Scientist: A phenylalanine on one strand of the target sits against all three helices of the starting minibinder. The target is a DUF4494 domain-containing protein from Odoribacteraceae, and the binder has 90 residues.

The target sequence is: MFNTLFYPTTMNRKEYLIAQGNVQKDVSALAETLKTQLAVFPEAIKVGEELKVIGFKGETLNDLYLICTRGEDEEVYELKYTILTRKSQDGLTTPSEIPCNETVQEKYKDKLQFIYSIAKNMFVPALVELLLDKTIVLAGEKEVPATFHGVATKTKIKKFALIME

The starting binder is: SSEEEERKKLEKFVKKLIKDFIKFIEAIIKKFGDKLPKEFIDQLKAIRDKMKEVLEEVGEYNYEELEKLVDEIRENRQFYLEELNEYLSQ

Predicted starting complex, target first:
Amino acid sequence: MFNTLFYPTTMNRKEYLIAQGNVQKDVSALAETLKTQLAVFPEAIKVGEELKVIGFKGETLNDLYLICTRGEDEEVYELKYTILTRKSQDGLTTPSEIPCNETVQEKYKDKLQFIYSIAKNMFVPALVELLLDKTIVLAGEKEVPATFHGVATKTKIKKFALIME
Amino acid sequence: SSEEEERKKLEKFVKKLIKDFIKFIEAIIKKFGDKLPKEFIDQLKAIRDKMKEVLEEVGEYNYEELEKLVDEIRENRQFYLEELNEYLSQ
Repeated sequence: MFNTLFYPTTMNRKEYLIAQGNVQKDVSALAETLKTQLAVFPEAIKVGEELKVIGFKGETLNDLYLICTRGEDEEVYELKYTILTRKSQDGLTTPSEIPCNETVQEKYKDKLQFIYSIAKNMFVPALVELLLDKTIVLAGEKEVPATFHGVATKTKIKKFALIME
Repeated sequence: SSEEEERKKLEKFVKKLIKDFIKFIEAIIKKFGDKLPKEFIDQLKAIRDKMKEVLEEVGEYNYEELEKLVDEIRENRQFYLEELNEYLSQ
């Protein structure tokens, strides 16, 4: 049985592998070396950044990715769906509790529909219909405690919104 | 089986990802340890030490566990990248 919800995408895997091998030998600054290593991974989505949803891959909500483009160069970015709906590990912080950033709220005003709220109880075909060819924005985020394989650390819970036309 | 072959390919990638993550952490500590909060550095050291332990264990991980680990490493590294950039821009 085919997984008919996949959409082909161009990936920056070659750039990832090339960046891994292009560690500069210039010993003038570790910060410059770290910036080269940082180019191996896509930049984090920033609050206020828009993503255009151009496709999907995956069969279930747990393995679903939104295939997006970012910026004027239309760089492809694969956004795992669970990040749009993720709660803190203790369940006490959800995207609903994160305030929308003031600049984002002023820019879009009443055109925002917060994805955590509107995607509740949807399965994949409904999500595809909701989000395909739409623009979403990172409307806010909050740093919360987390554990990483038993180690106390932190993570960010992200509030995404669908931009209505 | 071809499933085990795919698991072994992913395991090899995950091992490299872990080693690179350890090097990333050690580079931060070495170059910026004097300039960063002690709690930040202590978190990085704990993660580094745990990743060394996980590196010894990944041969026992199934495919799903390996994929989850990739996601967790990328997410955790991205968090510390953002924090480091914030500190360096001050």

How do they meet?

Colleague: Every structure and binding outcome here is a prediction from a modelled interface, not a measurement. That phenylalanine is target Phe148, contacted by binder Phe21, Ile47, Met51, Glu72 and Asn76. On the binder's third helix, Asp71, Glu75 and Glu82 form salt bridges with target Lys80, Arg86 and Lys156, respectively.

Scientist: What happens when the binder gets Asp20Asn, Arg74Tyr and Leu84Arg?

Colleague: Predicted binding is reduced relative to the start. Of the original residues, only Arg74 reaches the target, grazing its Phe41. The variant has no reliable bound structure, so the contacts don't identify a cause.

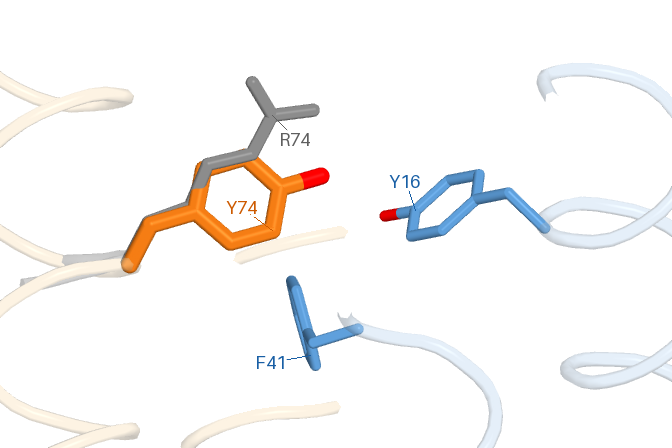
Arg74Tyr is overlaid on the earlier pose near target Tyr16 and Phe41, with the old side chain gray, the new one orange and target residues blue. The close-ups each come from a single predicted structure, whose polar contacts are dashed; the text follows the consensus of the predictions, so the two can differ.

Scientist: And Lys31Arg, Leu69Ile and Leu84Phe?

Colleague: This design underperforms the start in silico. Binder Leu69, on the third helix, rests against target His149, while the other two positions lack stable contacts. Isoleucine branches closer to the backbone and may fit less well, but the new complex is too uncertain to tell.

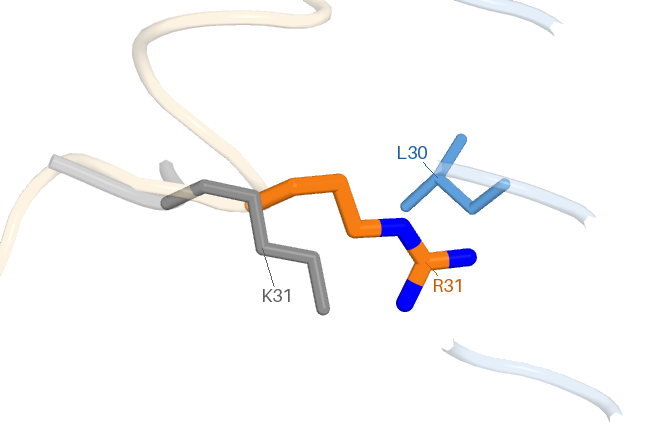
Lys31Arg is shown with target Leu30.

Scientist: What about Ala46Leu with Leu84Phe?

Colleague: Predicted binding is reduced. Binder Ala46, on the second helix, lies against target Val151, where leucine might be too bulky. However, the variant cannot be placed confidently, and Leu84Phe could also be responsible.

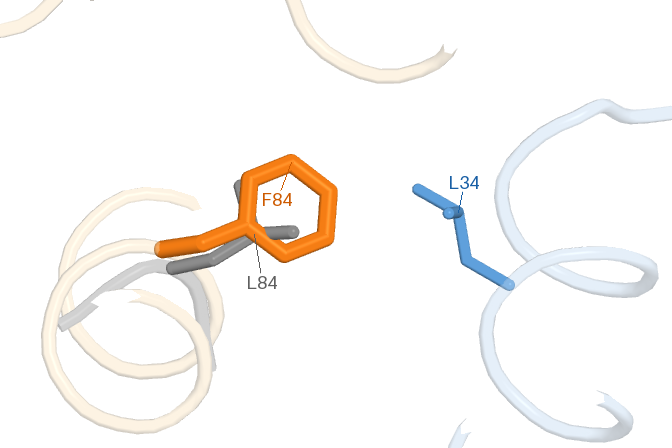
Leu84Phe is overlaid on the earlier pose near target Leu34.

Scientist: How do Lys31Gly, Arg77Ile and Phe79Asn fare?

Colleague: They underperform the start in silico. Only binder Phe79 has steady contacts beforehand, lying across target Glu143, Lys154, Thr155 and Lys156. Asparagine probably cannot cover those strand residues as a ring does, and glycine may loosen the first helix, though no dependable pose confirms either idea.

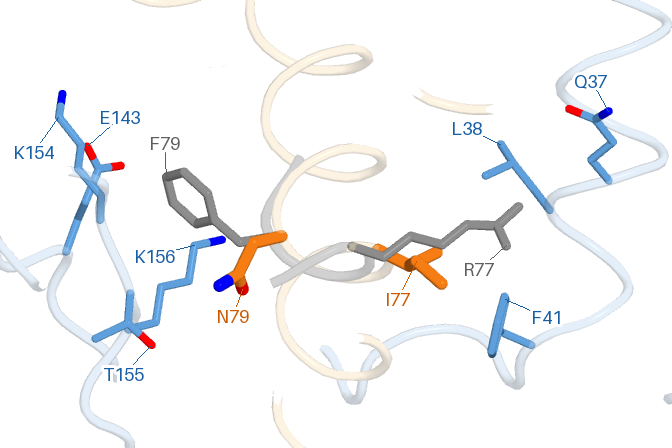
Phe79Asn and Arg77Ile are overlaid on the earlier pose near target Phe41, Glu143 and Lys154 to Lys156.

Scientist: What do Lys16Tyr, Phe32Gln and Ile47Val do?

Colleague: They reduce predicted binding. Binder Ile47 touches target Phe148, whereas the two first-helix residues have no lasting contact. The shorter valine might leave a gap, but the resulting arrangement is unresolved.

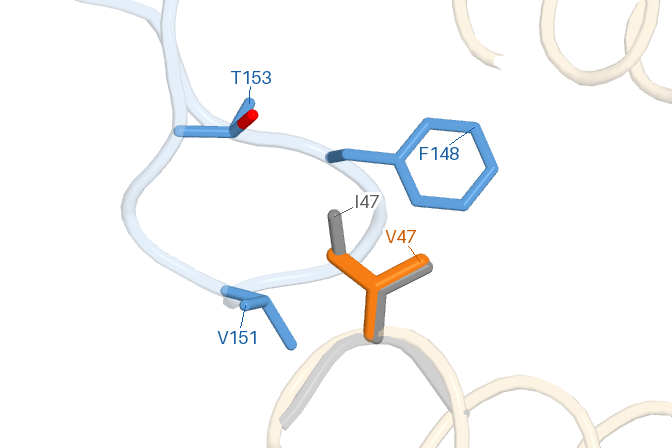
Ile47Val is overlaid on the earlier pose beside target Phe148, Val151 and Thr153.

Scientist: And Lys16Tyr with Glu75Ile and Phe79Leu?

Colleague: That combination underperforms in silico. Isoleucine cannot keep binder Glu75's salt bridge to target Arg86, and leucine lacks Phe79's flat ring. Either loss could matter, and there is no trustworthy pose to examine.

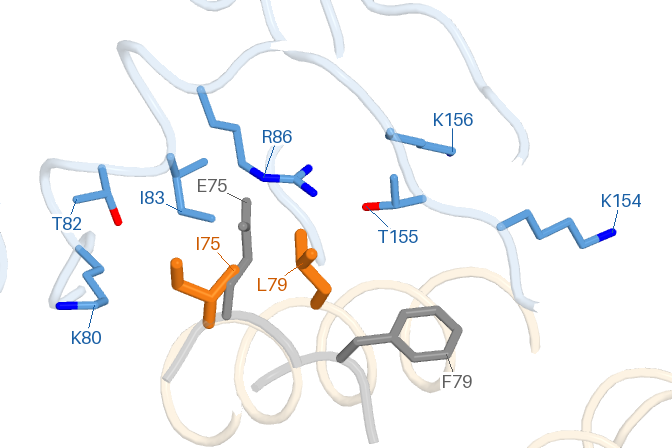
Phe79Leu and Glu75Ile appear with target Lys80, Arg86 and Lys154 to Lys156.

Scientist: What does Gln78Arg do alone?

Colleague: Predicted binding is reduced. Binder Gln78, on the third helix, brushes the target loop at Phe41, Glu43 and Ala44. A longer, charged side chain may be hard to accommodate there, although its placement is uncertain.

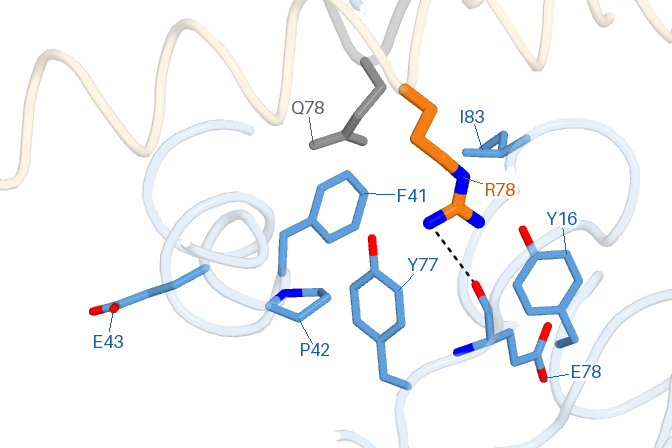
Gln78Arg appears with target Phe41, Pro42, Glu43 and Tyr77.

Scientist: And Met51Phe?

Colleague: It underperforms in silico, so the start remains the best design so far. Binder Met51, on the second helix, nestles against target Phe148. The variant yields no convincing pose; perhaps flexible methionine fits where a rigid ring cannot.

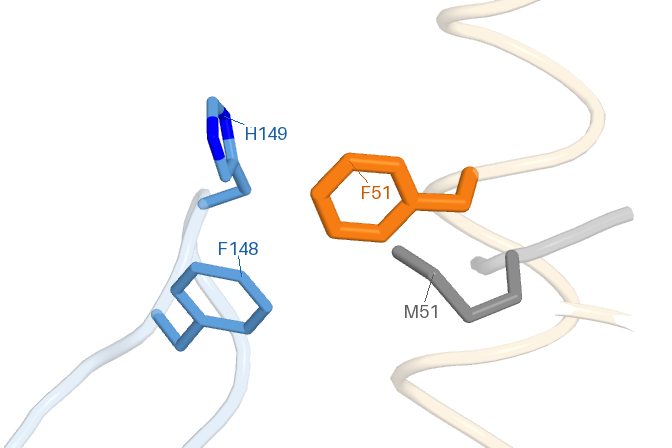
Met51Phe is shown beside target Phe148 and His149.

Scientist: What about Asn76Leu?

Colleague: Predicted binding is improved, making this the best design so far. Binder Asn76, on the third helix, contacts target Phe148 and hydrogen-bonds to Thr153. Leucine packs against both, suggesting that this spot prefers a nonpolar side chain. The binder also shifts: its Lys50 and Leu69 gain contact with target Phe148, its Ile47 moves from Phe148 to Thr153, and its Tyr80 loses a hydrogen bond to Thr153.

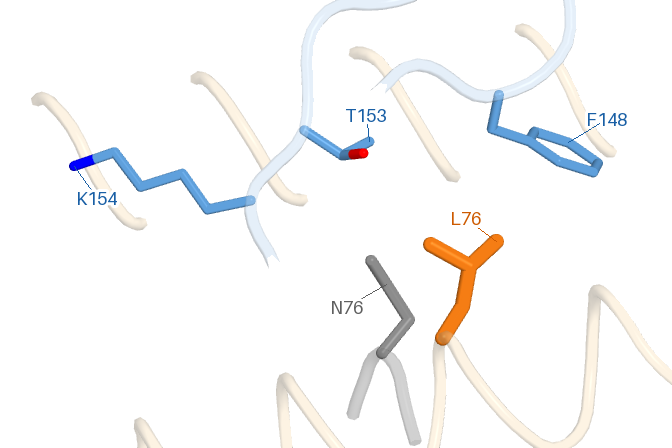
Asn76Leu is shown with target Phe148, Thr153 and Lys154.

Scientist: Keeping Leu76, what do Ala46Asn and Glu72Tyr do?

Colleague: Predicted binding is greatly reduced. Binder Ala46 now only skims target Val151, but binder Glu72 lies against target Phe148 and hydrogen-bonds to His149. A bulky tyrosine could disrupt that arrangement, though paired mutations and an unreliable pose leave the cause open.

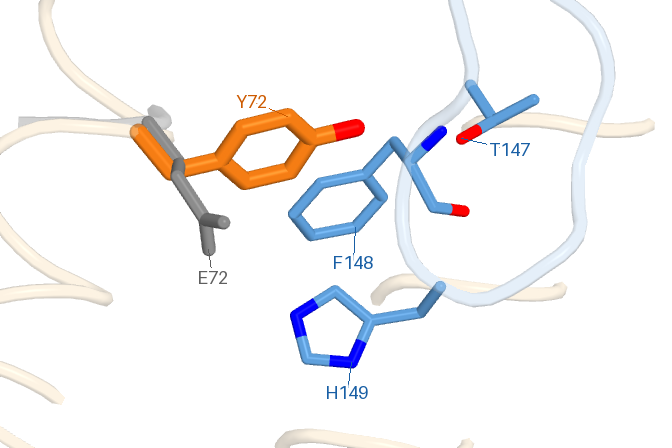
Glu72Tyr is overlaid on the earlier pose near target Thr147, Phe148 and His149.

Scientist: How about Lys9Glu, Gln43Glu and Glu83Lys?

Colleague: This design outperforms the best design so far in silico, and all three mutations carry forward. Binder Glu83 pairs with target Lys156 but sits near the like-charged Glu143; lysine makes a salt bridge with that glutamate instead. On the second helix, the new Glu43 turns a light touch into a salt bridge with target Lys154, while Glu9 on the first just reaches target Lys14.

Better charge matching is a plausible explanation, though no mutation is isolated. The pose also moves, costing binder Gln78 a hydrogen bond to target Tyr77 and binder Glu82 a salt bridge to target Lys158.

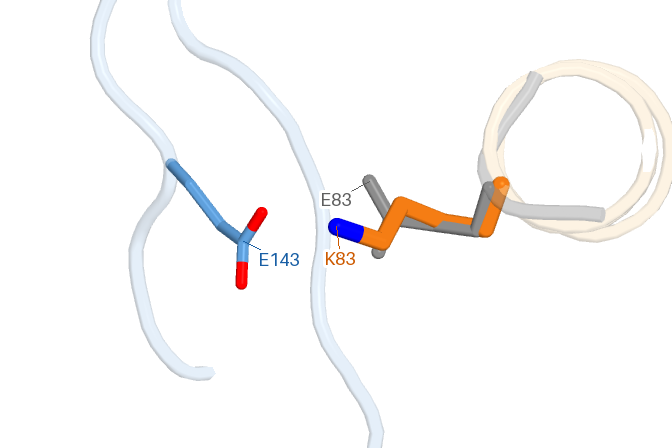
Glu83Lys appears with target Glu143, with the old binder overlaid on the new pose.

Scientist: What comes of Phe24Leu and Tyr61Trp?

Colleague: Predicted binding is improved, and both are kept. Glancing contacts become closer packing, with Leu24 on the binder's first helix against target Leu34, and Trp61 in a binder loop against target His149. Tryptophan's larger ring may reach the histidine better, but the credit belongs to the pair. As the binder shifts, its Asp71 gains a hydrogen bond to target Tyr65, and its Glu82 comes near the like-charged target Glu141.

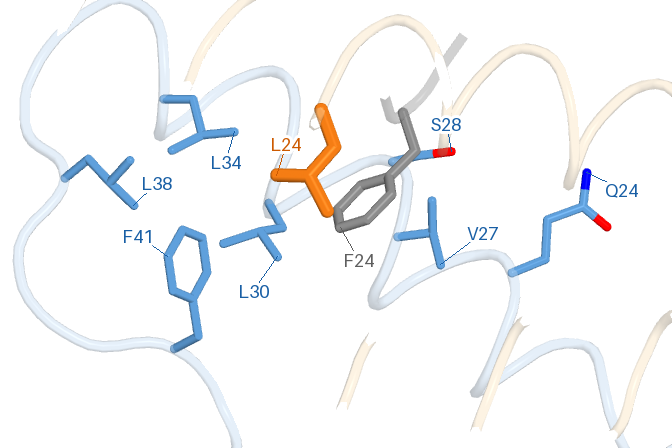
Phe24Leu is shown with target Leu30, Leu34, Leu38 and Phe41.

Scientist: And Leu10Ile, Ile47Leu and Glu75Lys?

Colleague: The design underperforms by a wide margin in silico. Beforehand, binder Leu10 has no stable contact, Ile47 meets target Thr153, and Glu75 pairs with target Arg86. Lysine would put a positive charge by that arginine, so repulsion is plausible, but the variant's pose is undetermined and the other mutations may contribute.

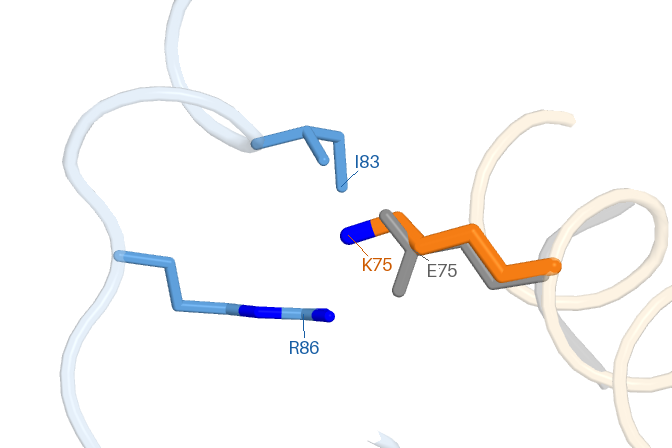
Glu75Lys is overlaid on the earlier pose near target Ile83 and Arg86.

Scientist: What about Leu24Phe, Tyr63Trp and Glu82Gln?

Colleague: Together they improve predicted binding and become the best design so far. On the binder's third helix, Tyr63 has no steady partner, whereas tryptophan lies against Lys14 and Ile18 of a target helix. Binder Gln82 swaps a salt bridge with target Lys156 for a hydrogen bond, removing the negative charge near target Glu141.

Restoring binder Phe24 gives up the contact with target Leu34, so that contact seems dispensable in this shifted pose. Added packing and relieved repulsion may both help.

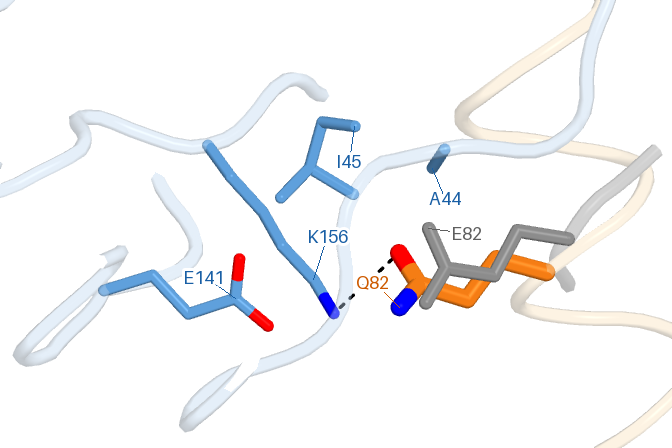
Glu82Gln appears with target Ala44, Ile45, Glu141 and Lys156.

Scientist: How do Ile73Gly, Arg77Tyr and Phe79His fare?

Colleague: Predicted binding is sharply reduced. Binder Ile73 and Arg77 both lean on target Phe41; in the shifted pose, tyrosine keeps that contact but glycine scarcely reaches. Histidine at binder position 79 retains only target Lys154 from phenylalanine's broad footprint. Lost packing is a likely cause, and glycine may also destabilize the third helix.

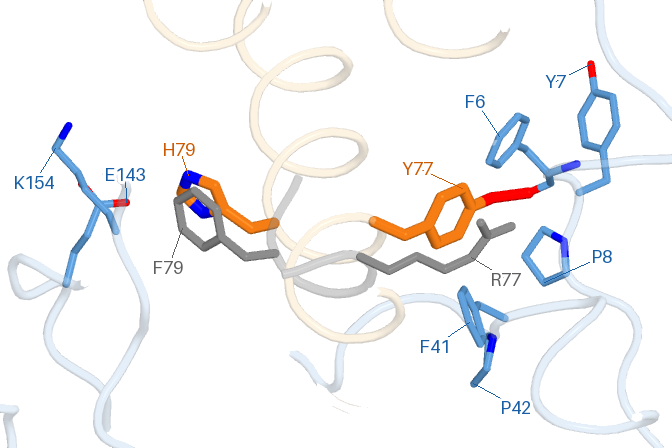
Arg77Tyr and Phe79His are shown with target Phe41, Pro42, Glu143 and Lys154.

Scientist: And Arg74Met, Arg77Glu and Phe79Glu?

Colleague: They underperform heavily in silico. By now, binder Arg74 rests on target Phe41 and Tyr77 and hydrogen-bonds to that tyrosine and the Glu78 backbone. Methionine's side chain cannot donate those bonds and only grazes target Leu17. The binder shifts, and its Glu77 has no stable contact. Its Glu79 hydrogen-bonds to target Thr155 and the Lys156 backbone but packs only against Thr155. Those new bonds apparently cannot offset the combined losses.

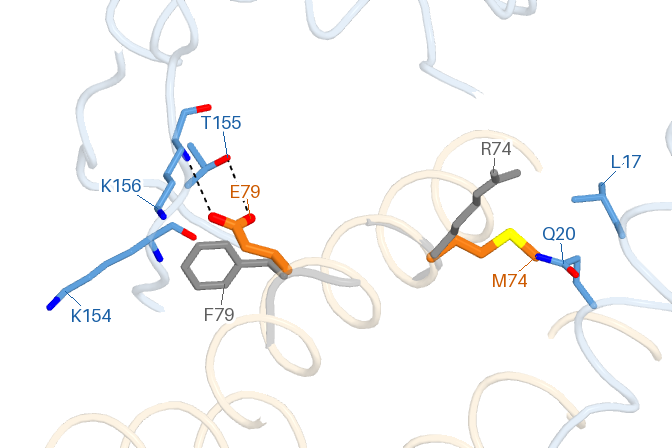
Phe79Glu and Arg74Met appear with target Leu17, Gln20 and Lys154 to Lys156, with the old binder overlaid on the new pose.

Scientist: What does Gln82His do alone?

Colleague: It greatly reduces predicted binding. Both residues hydrogen-bond to target Lys156, so the local contact doesn't explain the drop. Elsewhere, binder Glu86 loses its salt bridge to that lysine and binder Ile73 loses its packing against target Phe41, which may point to an indirect effect.

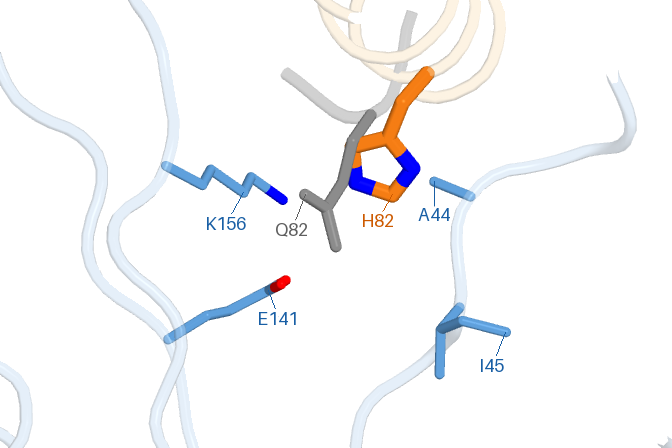
Gln82His is shown with target Ala44, Ile45, Glu141 and Lys156.

Scientist: And Glu43Asp?

Colleague: Predicted binding is essentially unchanged, and binder Glu43 stays. The shorter aspartate loses the salt bridge to target Lys154, only brushing it and Ala152. Binder Arg74 gains a hydrogen bond to the target's Ala39 backbone, while it and Ile73 lose packing against target Phe41. That salt bridge may matter little, or the changes may cancel.

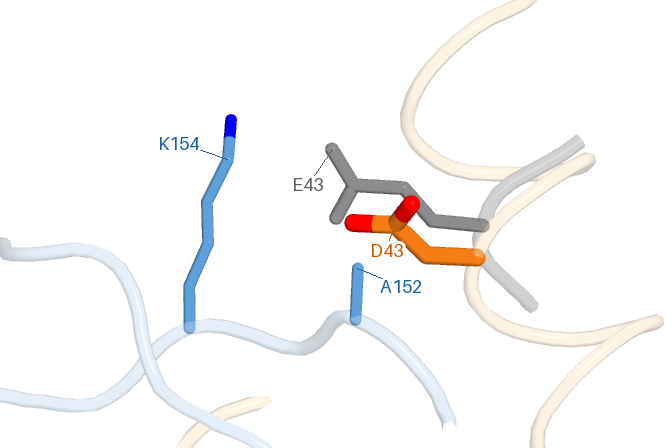
Glu43Asp appears beside target Ala152 and Lys154.

Scientist: Which design is best overall?

Colleague: The one carrying Lys9Glu, Gln43Glu, Tyr61Trp, Tyr63Trp, Asn76Leu, Glu82Gln and Glu83Lys. It far outperforms the start in silico, and its interface is predicted with confidence.

Its sequence is: SSEEEERKELEKFVKKLIKDFIKFIEAIIKKFGDKLPKEFIDELKAIRDKMKEVLEEVGEWNWEELEKLVDEIRELRQFYLQKLNEYLSQ

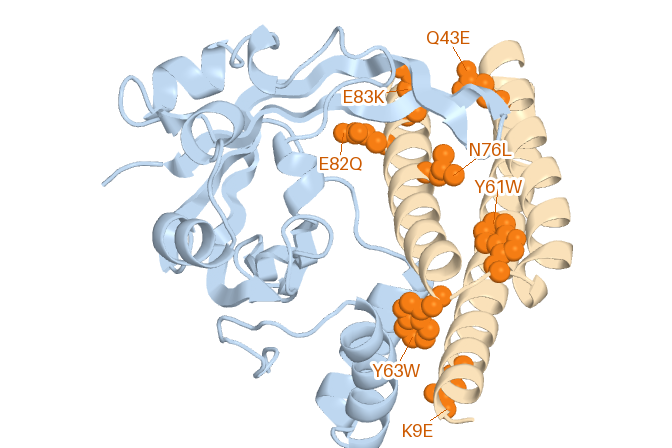
The whole final complex shows the target in pale blue and the binder in pale orange, with side chains that differ from the start as orange spheres.

Scientist: So what does this target want from a binder?

Colleague: The predictions favor an interface carried mainly by the binder's third helix. Around target Phe148 and Thr153, they favor nonpolar, nonaromatic side chains: binder Ile47, Met51, Leu69 and especially Leu76, the one gain traced to a single mutation. Broad rings appear to suit the surrounding surfaces, with binder Phe79 across target Lys154 to Lys156, Trp61 on target His149, and Trp63 on target Lys14 and Ile18. Binder Ile73, Arg74 and Arg77 cover target Phe41.

They also favor matched polar partners: acidic binder residues at 71, 75 and 86 facing target Lys80, Arg86 and Lys156, and lysine at 83 facing target Glu143. Binder Glu72 and the neutral Gln82 supply hydrogen bonds to target His149 and Lys156, while position 43 accepts either acid.

The clearest things to avoid in the binder are phenylalanine at 51, arginine at 78 and histidine at 82, each of which reduces predicted binding on its own. Designs that replace Glu72, Arg74, Glu75 or Phe79 also underperform in silico, though always alongside other mutations, so the predictions favor keeping those residues without showing how much each contributes.